# A helical minibinder against a bacterial MarR-family regulator

The most distinctive residue of the site was a phenylalanine on one of the target's helices, which met side chains from both helices of the starting binder. The target was a bacterial transcriptional regulator of the MarR family, and the binder was a 71-residue miniprotein. Nothing here was measured: every structure and every effect on binding was computed.

Target sequence: MDSIREQLQIFTRRFDSLNSSCCDECCGQQVSMVQSHILFELRKAGTPSMQQVAEELIMDVTTFSRQAKTLEKKGLISRSVSPDDRRVILLALTDEGLRVLRQIDLYMADRIERIFSSMTPFERETVIRSLRLLNDAVIKASCSQHPDTIACCN

Starting binder: SDEDALAAAIIAIMKFVISFLKQELRRVERRLERSRDPEERRELRRQIRRLKRRIQNGMIFVGFLESYLES

Modelled complex:
């Protein structure tokens, strides 16, 4: 019987593989997995600074700067100096960057749909119900942490 | 939809895993701050790199699922 730790490790590895295949087959292999994540973050944040994106992606600034330069050279992002602070570089998606990101979205949505359709409706509901049981257990455990609050546990 | 509910459930699981990994990262970083043994420091830096990569990969997948839900 596998432990929950083992199942979470397997889950993570399976989705790492899915992430990698995104970039091998999508967009004429224009972007890497890391680069696709940068594009996604720019669409979410609009015109963030380089430091903001590097921090959000948990990436050191030197590595991020190299990736950003590559993406700019490919015409997928633009760089500009912040009008409020000349030391700050802002990043934005170009029209081509938006187009590439939409292709990635469609590819990943197709893969996600294939995963879900490989499950029966009952199996999908089982995952949802399992999460509900976990949420309920968190509430019950919270009441146990505060046994003096009778209204919580009683 | 059924598929939207499943995607949301997977997001919740992934966020839990990411939260656990972030706690472990902070623990290892604090240990590195106190360590003076060069061999221990080198091992702790390797652990930090592995943890950061795992967190980053998890965050990427959560991002794809969140985009899927918004489409």
């Amino acid at each position: 019987m596998d432990s929950i730790r083992e199942q979470l490790q397997i889950f993570t590895r399976r989705f790492d593989s899915l992430n990698s295949s995104c970039c091998d087959e999508c967009c004429g292999q224009q972007v890497s997995m890391v680069q696709s994540h940068i594009l996604f973050e720019l669409r979410k944040a609009g015109t963030p600074s380089m430091q903001q994106v590097a921090e959000e992606l948990i990436m050191d600034v030197t590595t991020f700067s190299r990736q950003a330069k590559t993406l700019e050279k490919k015409g997928l992002i633009s760089r500009s100096v912040s009008p409020d602070d000349r030391r700050v570089i802002l990043l934005a998606l170009t029209d081509e960057g938006l187009r590439v990101l939409r292709q990635i979205d469609l590819y990943m949505a197709d893969r996600i749909e294939r995963i879900f359709s490989s499950m029966t409706p009952f199996e999908r509901e089982t995952v949802i119900r399992s999460l509900r049981l976990l949420n309920d257990a968190v509430i019950k455990a919270s009441c146990s942490q505060h046994p003096d609050t009778i209204a919580c546990c009683n | 939809s059924d598929e939207d509910a499943l995607a949301a459930a997977i997001i919740a699981i992934m966020k839990f895993v990411i939260s656990f990994l972030k706690q472990e990262l902070r623990r290892v970083e604090r240990r590195l701050e106190r360590s003076r043994d060069p061999e221990e420091r080198r091992e702790l830096r390797r652990q930090i790199r592995r943890l950061k990569r795992r967190i980053q990969n998890g965050m990427i997948f959560v991002g794809f699922l969140e985009s899927y839900l918004e489409s």

That phenylalanine was the target's Phe116. The binder's first helix ran past it and along Arg124, Ile128 and Leu131, while the second lay across Phe15, His37 and Met108. Each step edited the working design, meaning the best design up to that point, and was compared with it.

## The first helix and the far end of the second

Step 1 put glutamine in place of the binder's Val17, and predicted affinity slipped. The valine had rested against the target's Leu8, whereas the glutamine variant could not be placed reliably on the target. A polar amide was probably a poor neighbour for that leucine, though no new contacts were available to confirm it. Val17 stayed.

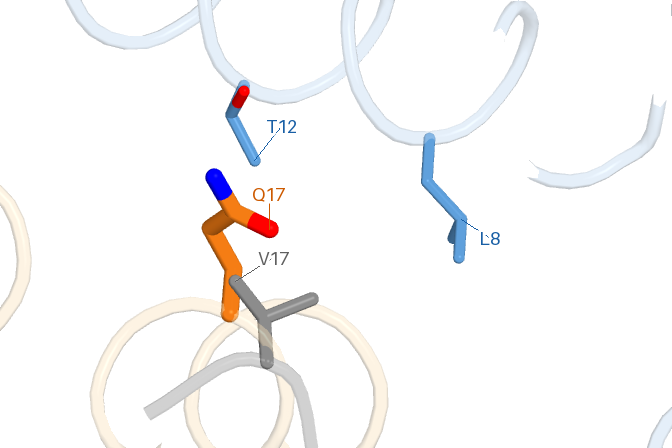
Glutamine in place of Val17 near the target's Leu8 and Thr12, with the old side chain gray, the new one orange and target residues blue. The close-ups each come from a single predicted structure, whose polar contacts are dashed; the text counts only contacts that most of the models share.

Step 2 put tyrosine in place of Gly63, on the second helix, and the variant was predicted to perform better than the working design. Glycine had only grazed the target's Phe40. The tyrosine lay against Phe40 and Arg43 and formed hydrogen bonds with Arg43 and Asp105. A ring tipped with a hydroxyl seemed well suited to this partly aromatic, partly charged surface, and replacing glycine may also have steadied the helix. Contacts along the first helix shifted too, with Val17 leaving the target's Leu8. Tyr63 was carried forward.

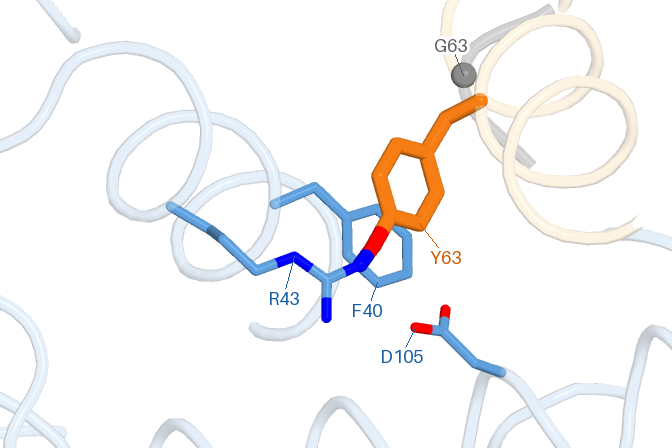
Tyrosine in place of Gly63, with the target's Phe40, Arg43 and Asp105.

In step 3, the binder bearing histidine in place of Tyr68 was expected to engage the target less tightly than the working design. The tyrosine had covered the target's Ala109, Ile112, Glu113 and Phe116, with a hydrogen bond to Glu113. The histidine variant had no trustworthy bound arrangement. Its smaller, more polar ring presumably could not cover the same largely hydrophobic stretch. Tyr68 was retained.

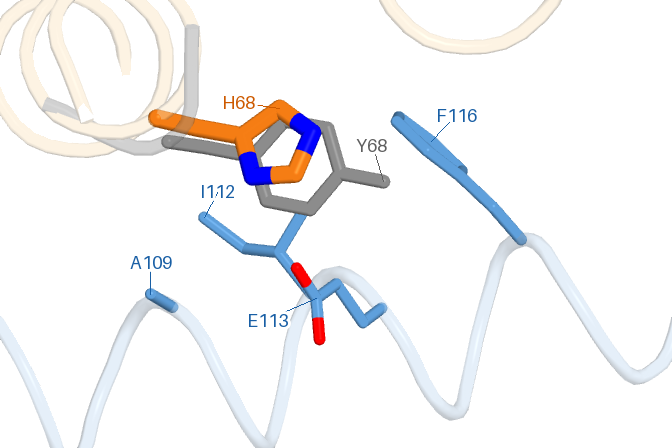
Histidine in place of Tyr68, with the target's Ala109, Ile112, Glu113 and Phe116.

Step 4 combined histidine in place of Phe61 with aspartate in place of Leu65, and modelled affinity fell steeply. Phe61 had touched the target's Phe15 and Leu65 its Ile112; after the edits, the binder's position was uncertain. Both changes brought polar groups to hydrophobic partners, a plausible cause, but their shares of the loss could not be separated. Neither was kept.

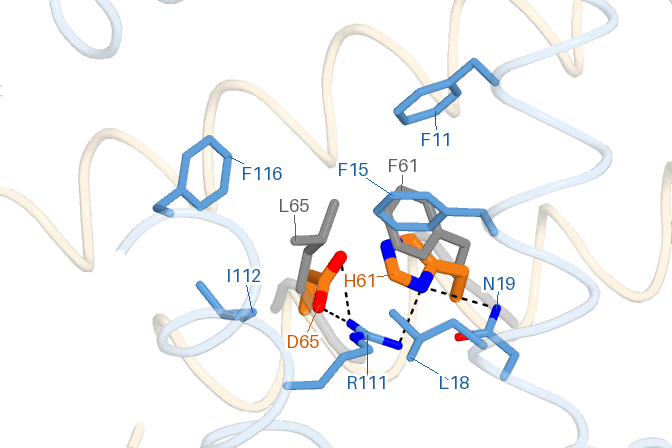
Histidine in place of Phe61 and aspartate in place of Leu65, with target residues including Phe15, Leu18 and Ile112.

## The rims near the target's Ile58 and Ile128

Step 5 put phenylalanine in place of Ile55, and in the prediction the variant performed on par with the working design. The isoleucine had touched Ile58 in a target loop, and the ring reached both Ile58 and Leu57. Meanwhile the binder's Met59 lost its contact with Leu57, so the edit may simply have traded one hydrophobic contact for another. Ile55 stayed.

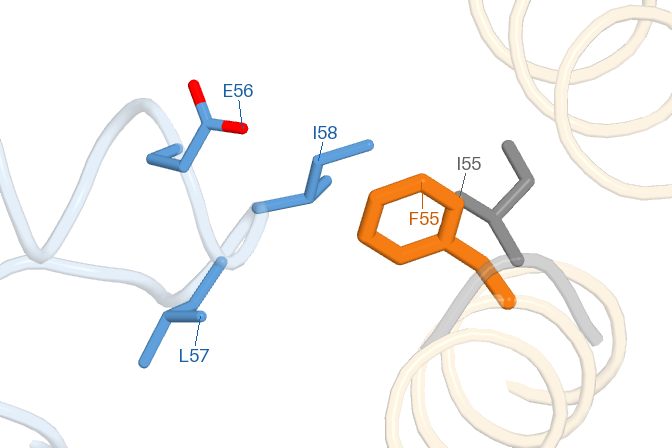
Phenylalanine in place of Ile55, with the target's Glu56, Leu57 and Ile58.

In step 6, the binder bearing glutamate in place of Ala5 was predicted to engage the target far more tightly. The alanine, near the start of the first helix, had just brushed the target's Ile128. Glutamate formed a salt bridge with Arg132, although it also came near the like charge of Glu125. Elsewhere, the binder's Glu3 gained a hydrogen bond to the target's Ser117, and its Met14 moved from Phe11 to Phe15. The new charge pair and a better seated helix may both have contributed. Glu5 joined the working design.

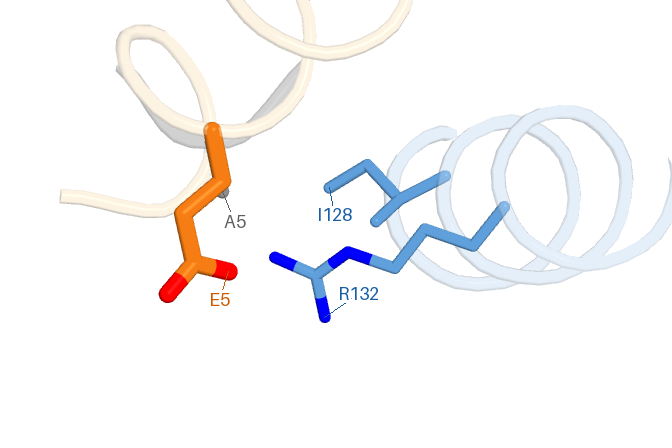
Glutamate in place of Ala5, with the target's Ile128 and Arg132.

## The target's His37 and the charged margins

When step 7 put tryptophan in place of Ile60, computed affinity dropped sharply. The isoleucine had sat among the target's Asn19, Met33 and His37. Tryptophan left Met33, kept the other contacts, reached Cys22, Phe40 and Met108, and hydrogen-bonded to Ser36. On the other helix, however, the binder's Asp2 and Glu3 lost close contact with the target's Arg124, and Glu3 lost its bond to Ser117. The bulky ring may have shifted the whole binder, so that broader local contact came at a cost elsewhere. Ile60 was retained.

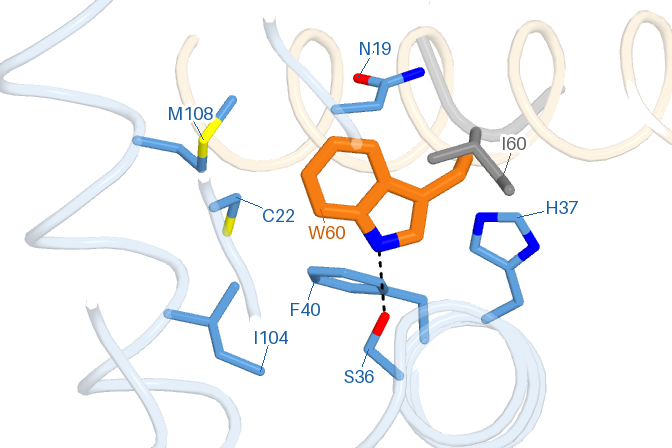
Tryptophan in place of Ile60, with target residues including Asn19, Ser36, His37 and Phe40.

Step 8 put glutamate in place of Asp2, and the variant was predicted to perform worse than the working design. Either acid formed a salt bridge with the target's Arg124. The longer one also touched Pro121 and came near the negative Glu125, while the binder's Glu3 lost its hydrogen bond to Ser117. The extra reach seemed to add repulsion without adding a new charge partner. Asp2 stayed.

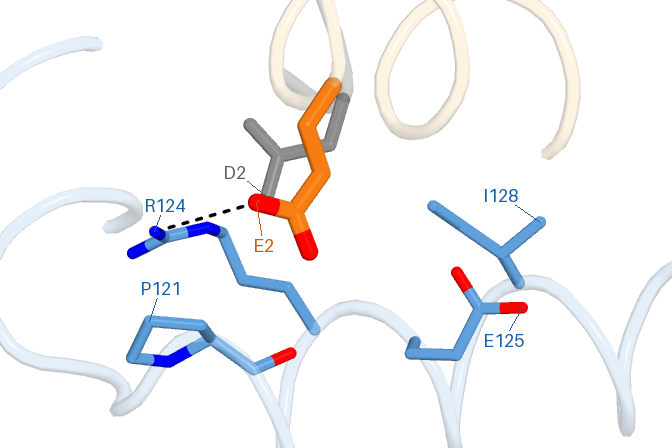
Glutamate in place of Asp2, with the target's Pro121, Arg124, Glu125 and Ile128.

In step 9, the binder bearing glutamate in place of Arg54 was expected to engage the target much less tightly. The arginine, on the second helix, had made no lasting contact with the target. Glutamate gained a salt bridge to the target's Arg5 and a hydrogen bond to Gln9, while the binder's Met14 lost Phe15 and its Ile60 lost Asn19. These contacts did not readily explain so large a loss. The edit was dropped.

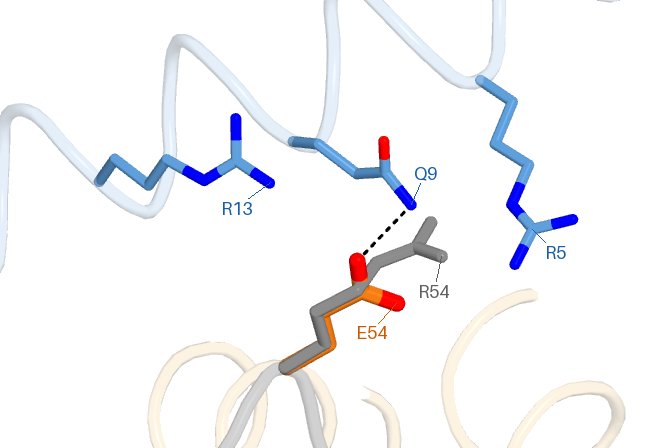
Glutamate in place of Arg54, with the target's Arg5, Gln9 and Arg13.

## The target's Leu131 and the face of the binder's second helix

Step 10 paired serine in place of Ala9 with phenylalanine in place of Ile13, and predicted affinity climbed. Serine touched the target's Leu131, as alanine had. Phenylalanine kept the isoleucine's contacts with Leu131 and Leu134 but not with Asn135, and the binder's Met14 regained the target's Phe11. An aromatic ring could plausibly have covered the leucines better, but neither edit was tried alone, so the gain belonged to the pair. Both were carried forward.

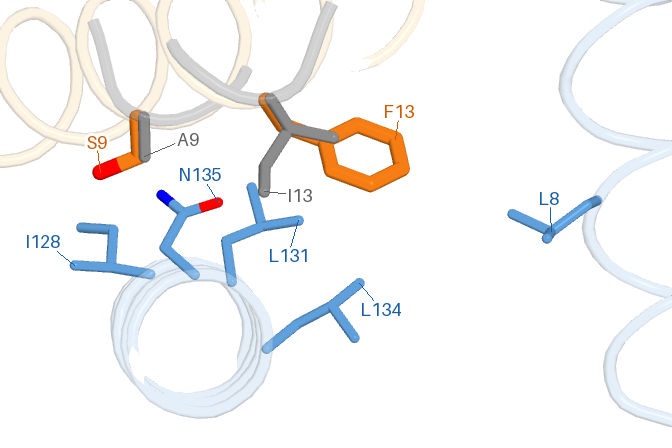
Serine in place of Ala9 and phenylalanine in place of Ile13, with target residues including Leu131, Leu134 and Asn135.

Step 11 put arginine in place of Ile60, and the variant performed far worse than the working design in the model. Arginine still touched the target's Met33 and His37, but lost Asn19 and found no salt bridge or hydrogen bond. The binder's Asn57 also drew back from the target's Asp16, and Met14 from Phe11. Taken with the tryptophan result, this suggested a space suited to a compact hydrophobic side chain. Ile60 again stayed.

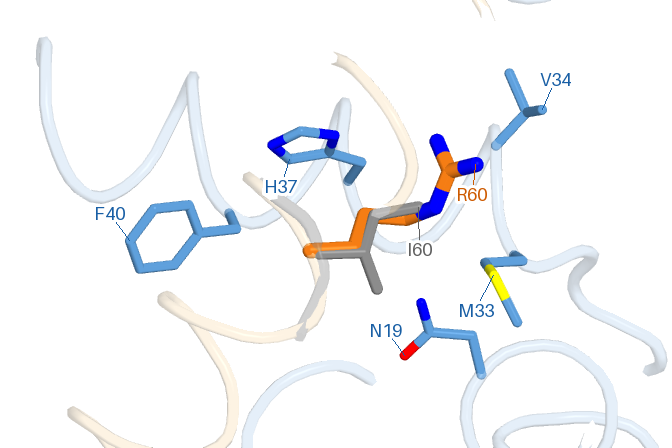
Arginine in place of Ile60, with target residues including Asn19, Met33 and His37.

In step 12, the binder bearing alanine in place of Phe64 was predicted to engage the target far less tightly. The ring had occupied a pocket formed by the target's Asn19, Cys22, Phe40, Ile104 and Met108, of which alanine reached only Met108. The neighbouring Tyr63 also lost its hydrogen bond to the target's Arg43. A methyl group most likely left the pocket largely empty. Phe64 was retained.

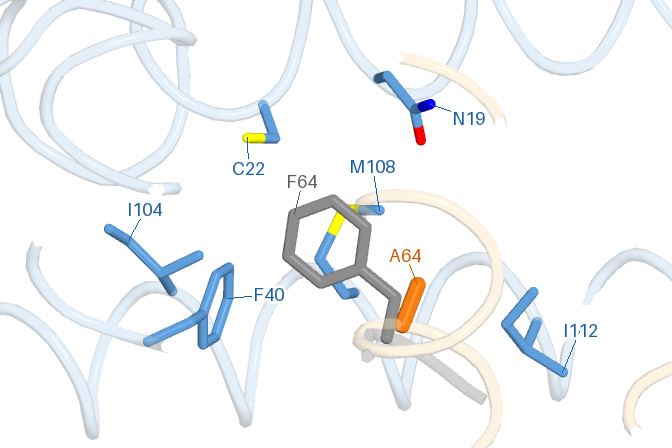
Alanine in place of Phe64, with target residues including Cys22, Phe40, Ile104 and Met108.

With aspartate in place of Phe61 in step 13, modelled affinity slipped. The phenylalanine had nestled among the target's Phe11, Phe15 and Leu18. Aspartate kept Phe15 and hydrogen-bonded to Asn19, but sat close to the like charge of Asp16. The polar bond apparently did not repay the lost hydrophobic contact and the repulsion, a reading consistent with step 4. Phe61 stayed.

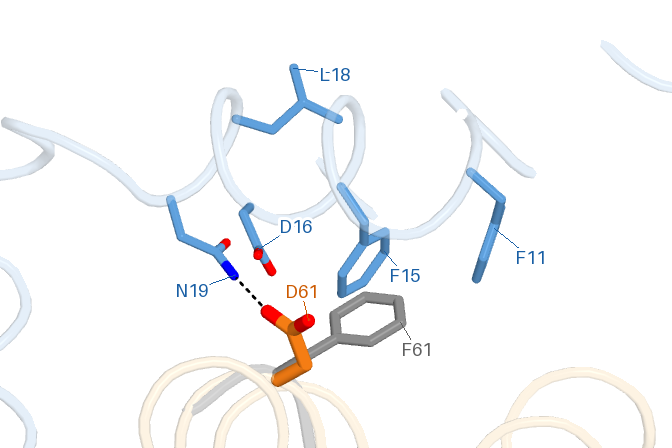
Aspartate in place of Phe61, with the target's Phe11, Phe15, Asp16, Leu18 and Asn19.

## The target's Phe116 patch and the surfaces on either side

Step 14 put leucine in place of Ile10, and the variant was computed to perform about as well as the working design. Isoleucine had touched the target's Phe116, and leucine added Phe11 and Leu131. At the same time, the binder's Leu6 lost Met119 and its Leu65 lost Ile112. The gains and losses may have cancelled, leaving either isomer acceptable. Ile10 was kept.

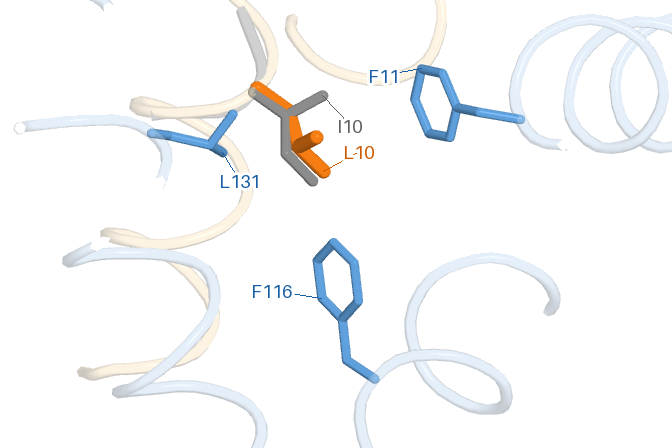
Leucine in place of Ile10, with the target's Phe11, Phe116 and Leu131.

In step 15, the binder bearing histidine in place of Leu6 was expected to engage the target much less tightly. The leucine had been enclosed by the target's Phe116, Met119, Arg124, Val127 and Ile128. With histidine, no dependable model of the complex emerged. A flat, polar ring was probably ill suited to this mostly hydrophobic hollow. Leu6 stayed.

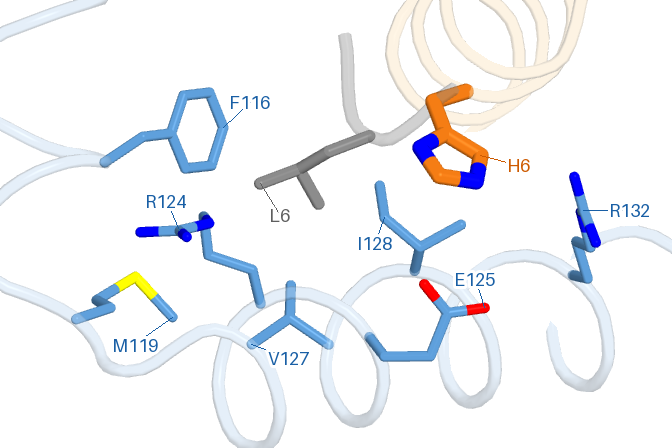
Histidine in place of Leu6, with target residues including Phe116, Met119, Val127 and Ile128.

When step 16 put leucine in place of Ala7, predicted affinity fell steeply. Leucine touched only the target's Phe116, just as alanine had. The binder's Tyr63 gained a hydrogen bond to the target's Glu41, but Glu3 lost Ser117, Leu6 lost Met119 and Met14 lost Phe15. Those losses along the first helix suggested that the larger side chain had wedged it out of position. Ala7 was retained.

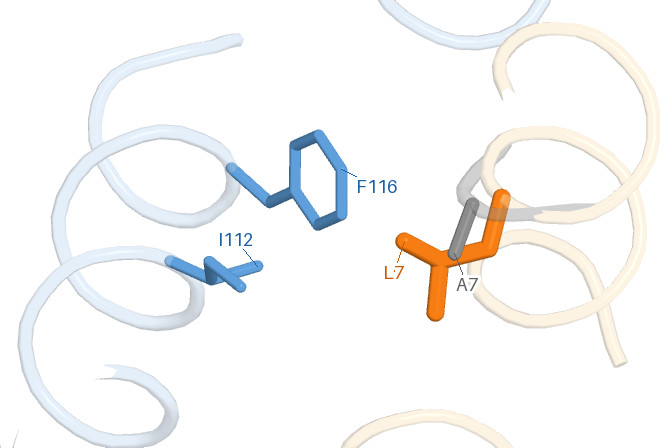
Leucine in place of Ala7, with the target's Ile112 and Phe116.

Step 17 combined tryptophan in place of Phe16 with alanine in place of Phe64, and the variant was predicted to perform worse than the working design. Tryptophan touched the target's Val138, as phenylalanine had, and the backbone of the binder's Phe13 gained a hydrogen bond to Asn135. Alanine again gave up most of its pocket, touching only the target's Met108 and Ile112. The loss was milder than with Ala64 alone in step 12, hinting that tryptophan compensated in part, though it was never tried by itself. Neither edit was kept.

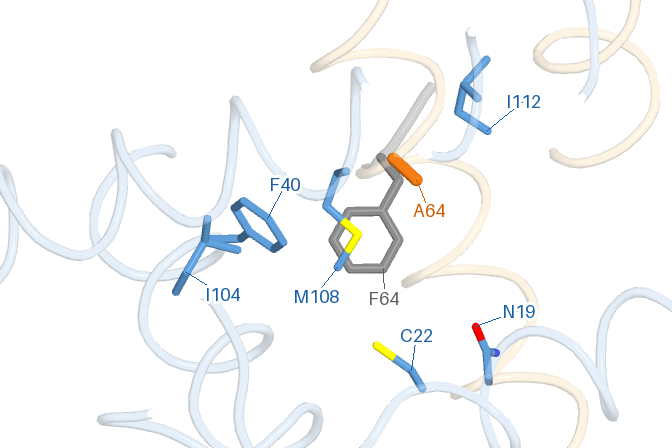
Alanine in place of Phe64, with target residues including Phe40, Met108 and Ile112.

## The interface as a whole

The best design overall came from step 10 and carried Glu5, Ser9, Phe13 and Tyr63. It was predicted to bind far better than the starting design, with a confidently modelled interface.

Final binder: SDEDELAASIIAFMKFVISFLKQELRRVERRLERSRDPEERRELRRQIRRLKRRIQNGMIFVYFLESYLES

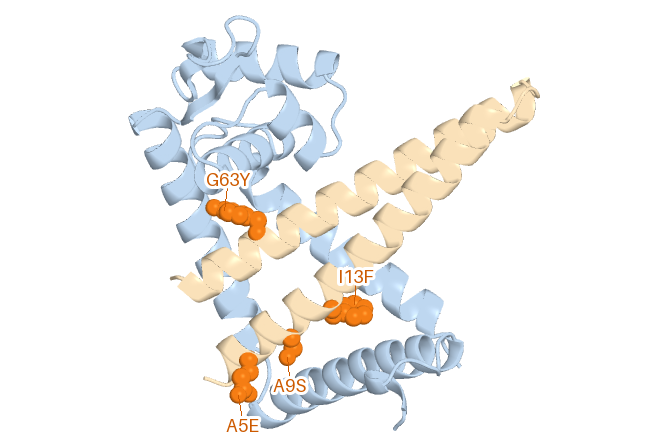
The final complex, with the target pale blue, the binder pale orange and the side chains that differ from the start shown as orange spheres.

On the binder's first helix, the predictions favored leucine at position 6 for the hollow beside the target's Phe116, a small residue at 7, and isoleucine or leucine at 10. Ser9 and Phe13 were favored as a pair against the target's Leu131 and Leu134. At the helix's start they favored the short acid Asp2 beside the target's Arg124, and glutamate at 5, although its salt bridge to Arg132 was not among the final model's contacts.

On the second helix, they favored a compact hydrophobic residue at 60, phenylalanine at 61 against the target's Phe11, Phe15 and Leu18, and phenylalanine at 64 in the pocket beside Met108. Tyrosine was favored at 63, where it bonded to the target's Arg43 and Asp105, and at 68, where it covered Ile112 and Phe116.

The predictions argued against polar replacements at binder positions 6, 17 and 61, added bulk at 7 and 60, smaller side chains at 64 and 68, and charge reversal at 54. They tended to favor edits that gained contact while leaving both helices seated, and a new hydrogen bond or salt bridge did not by itself ensure tighter predicted binding.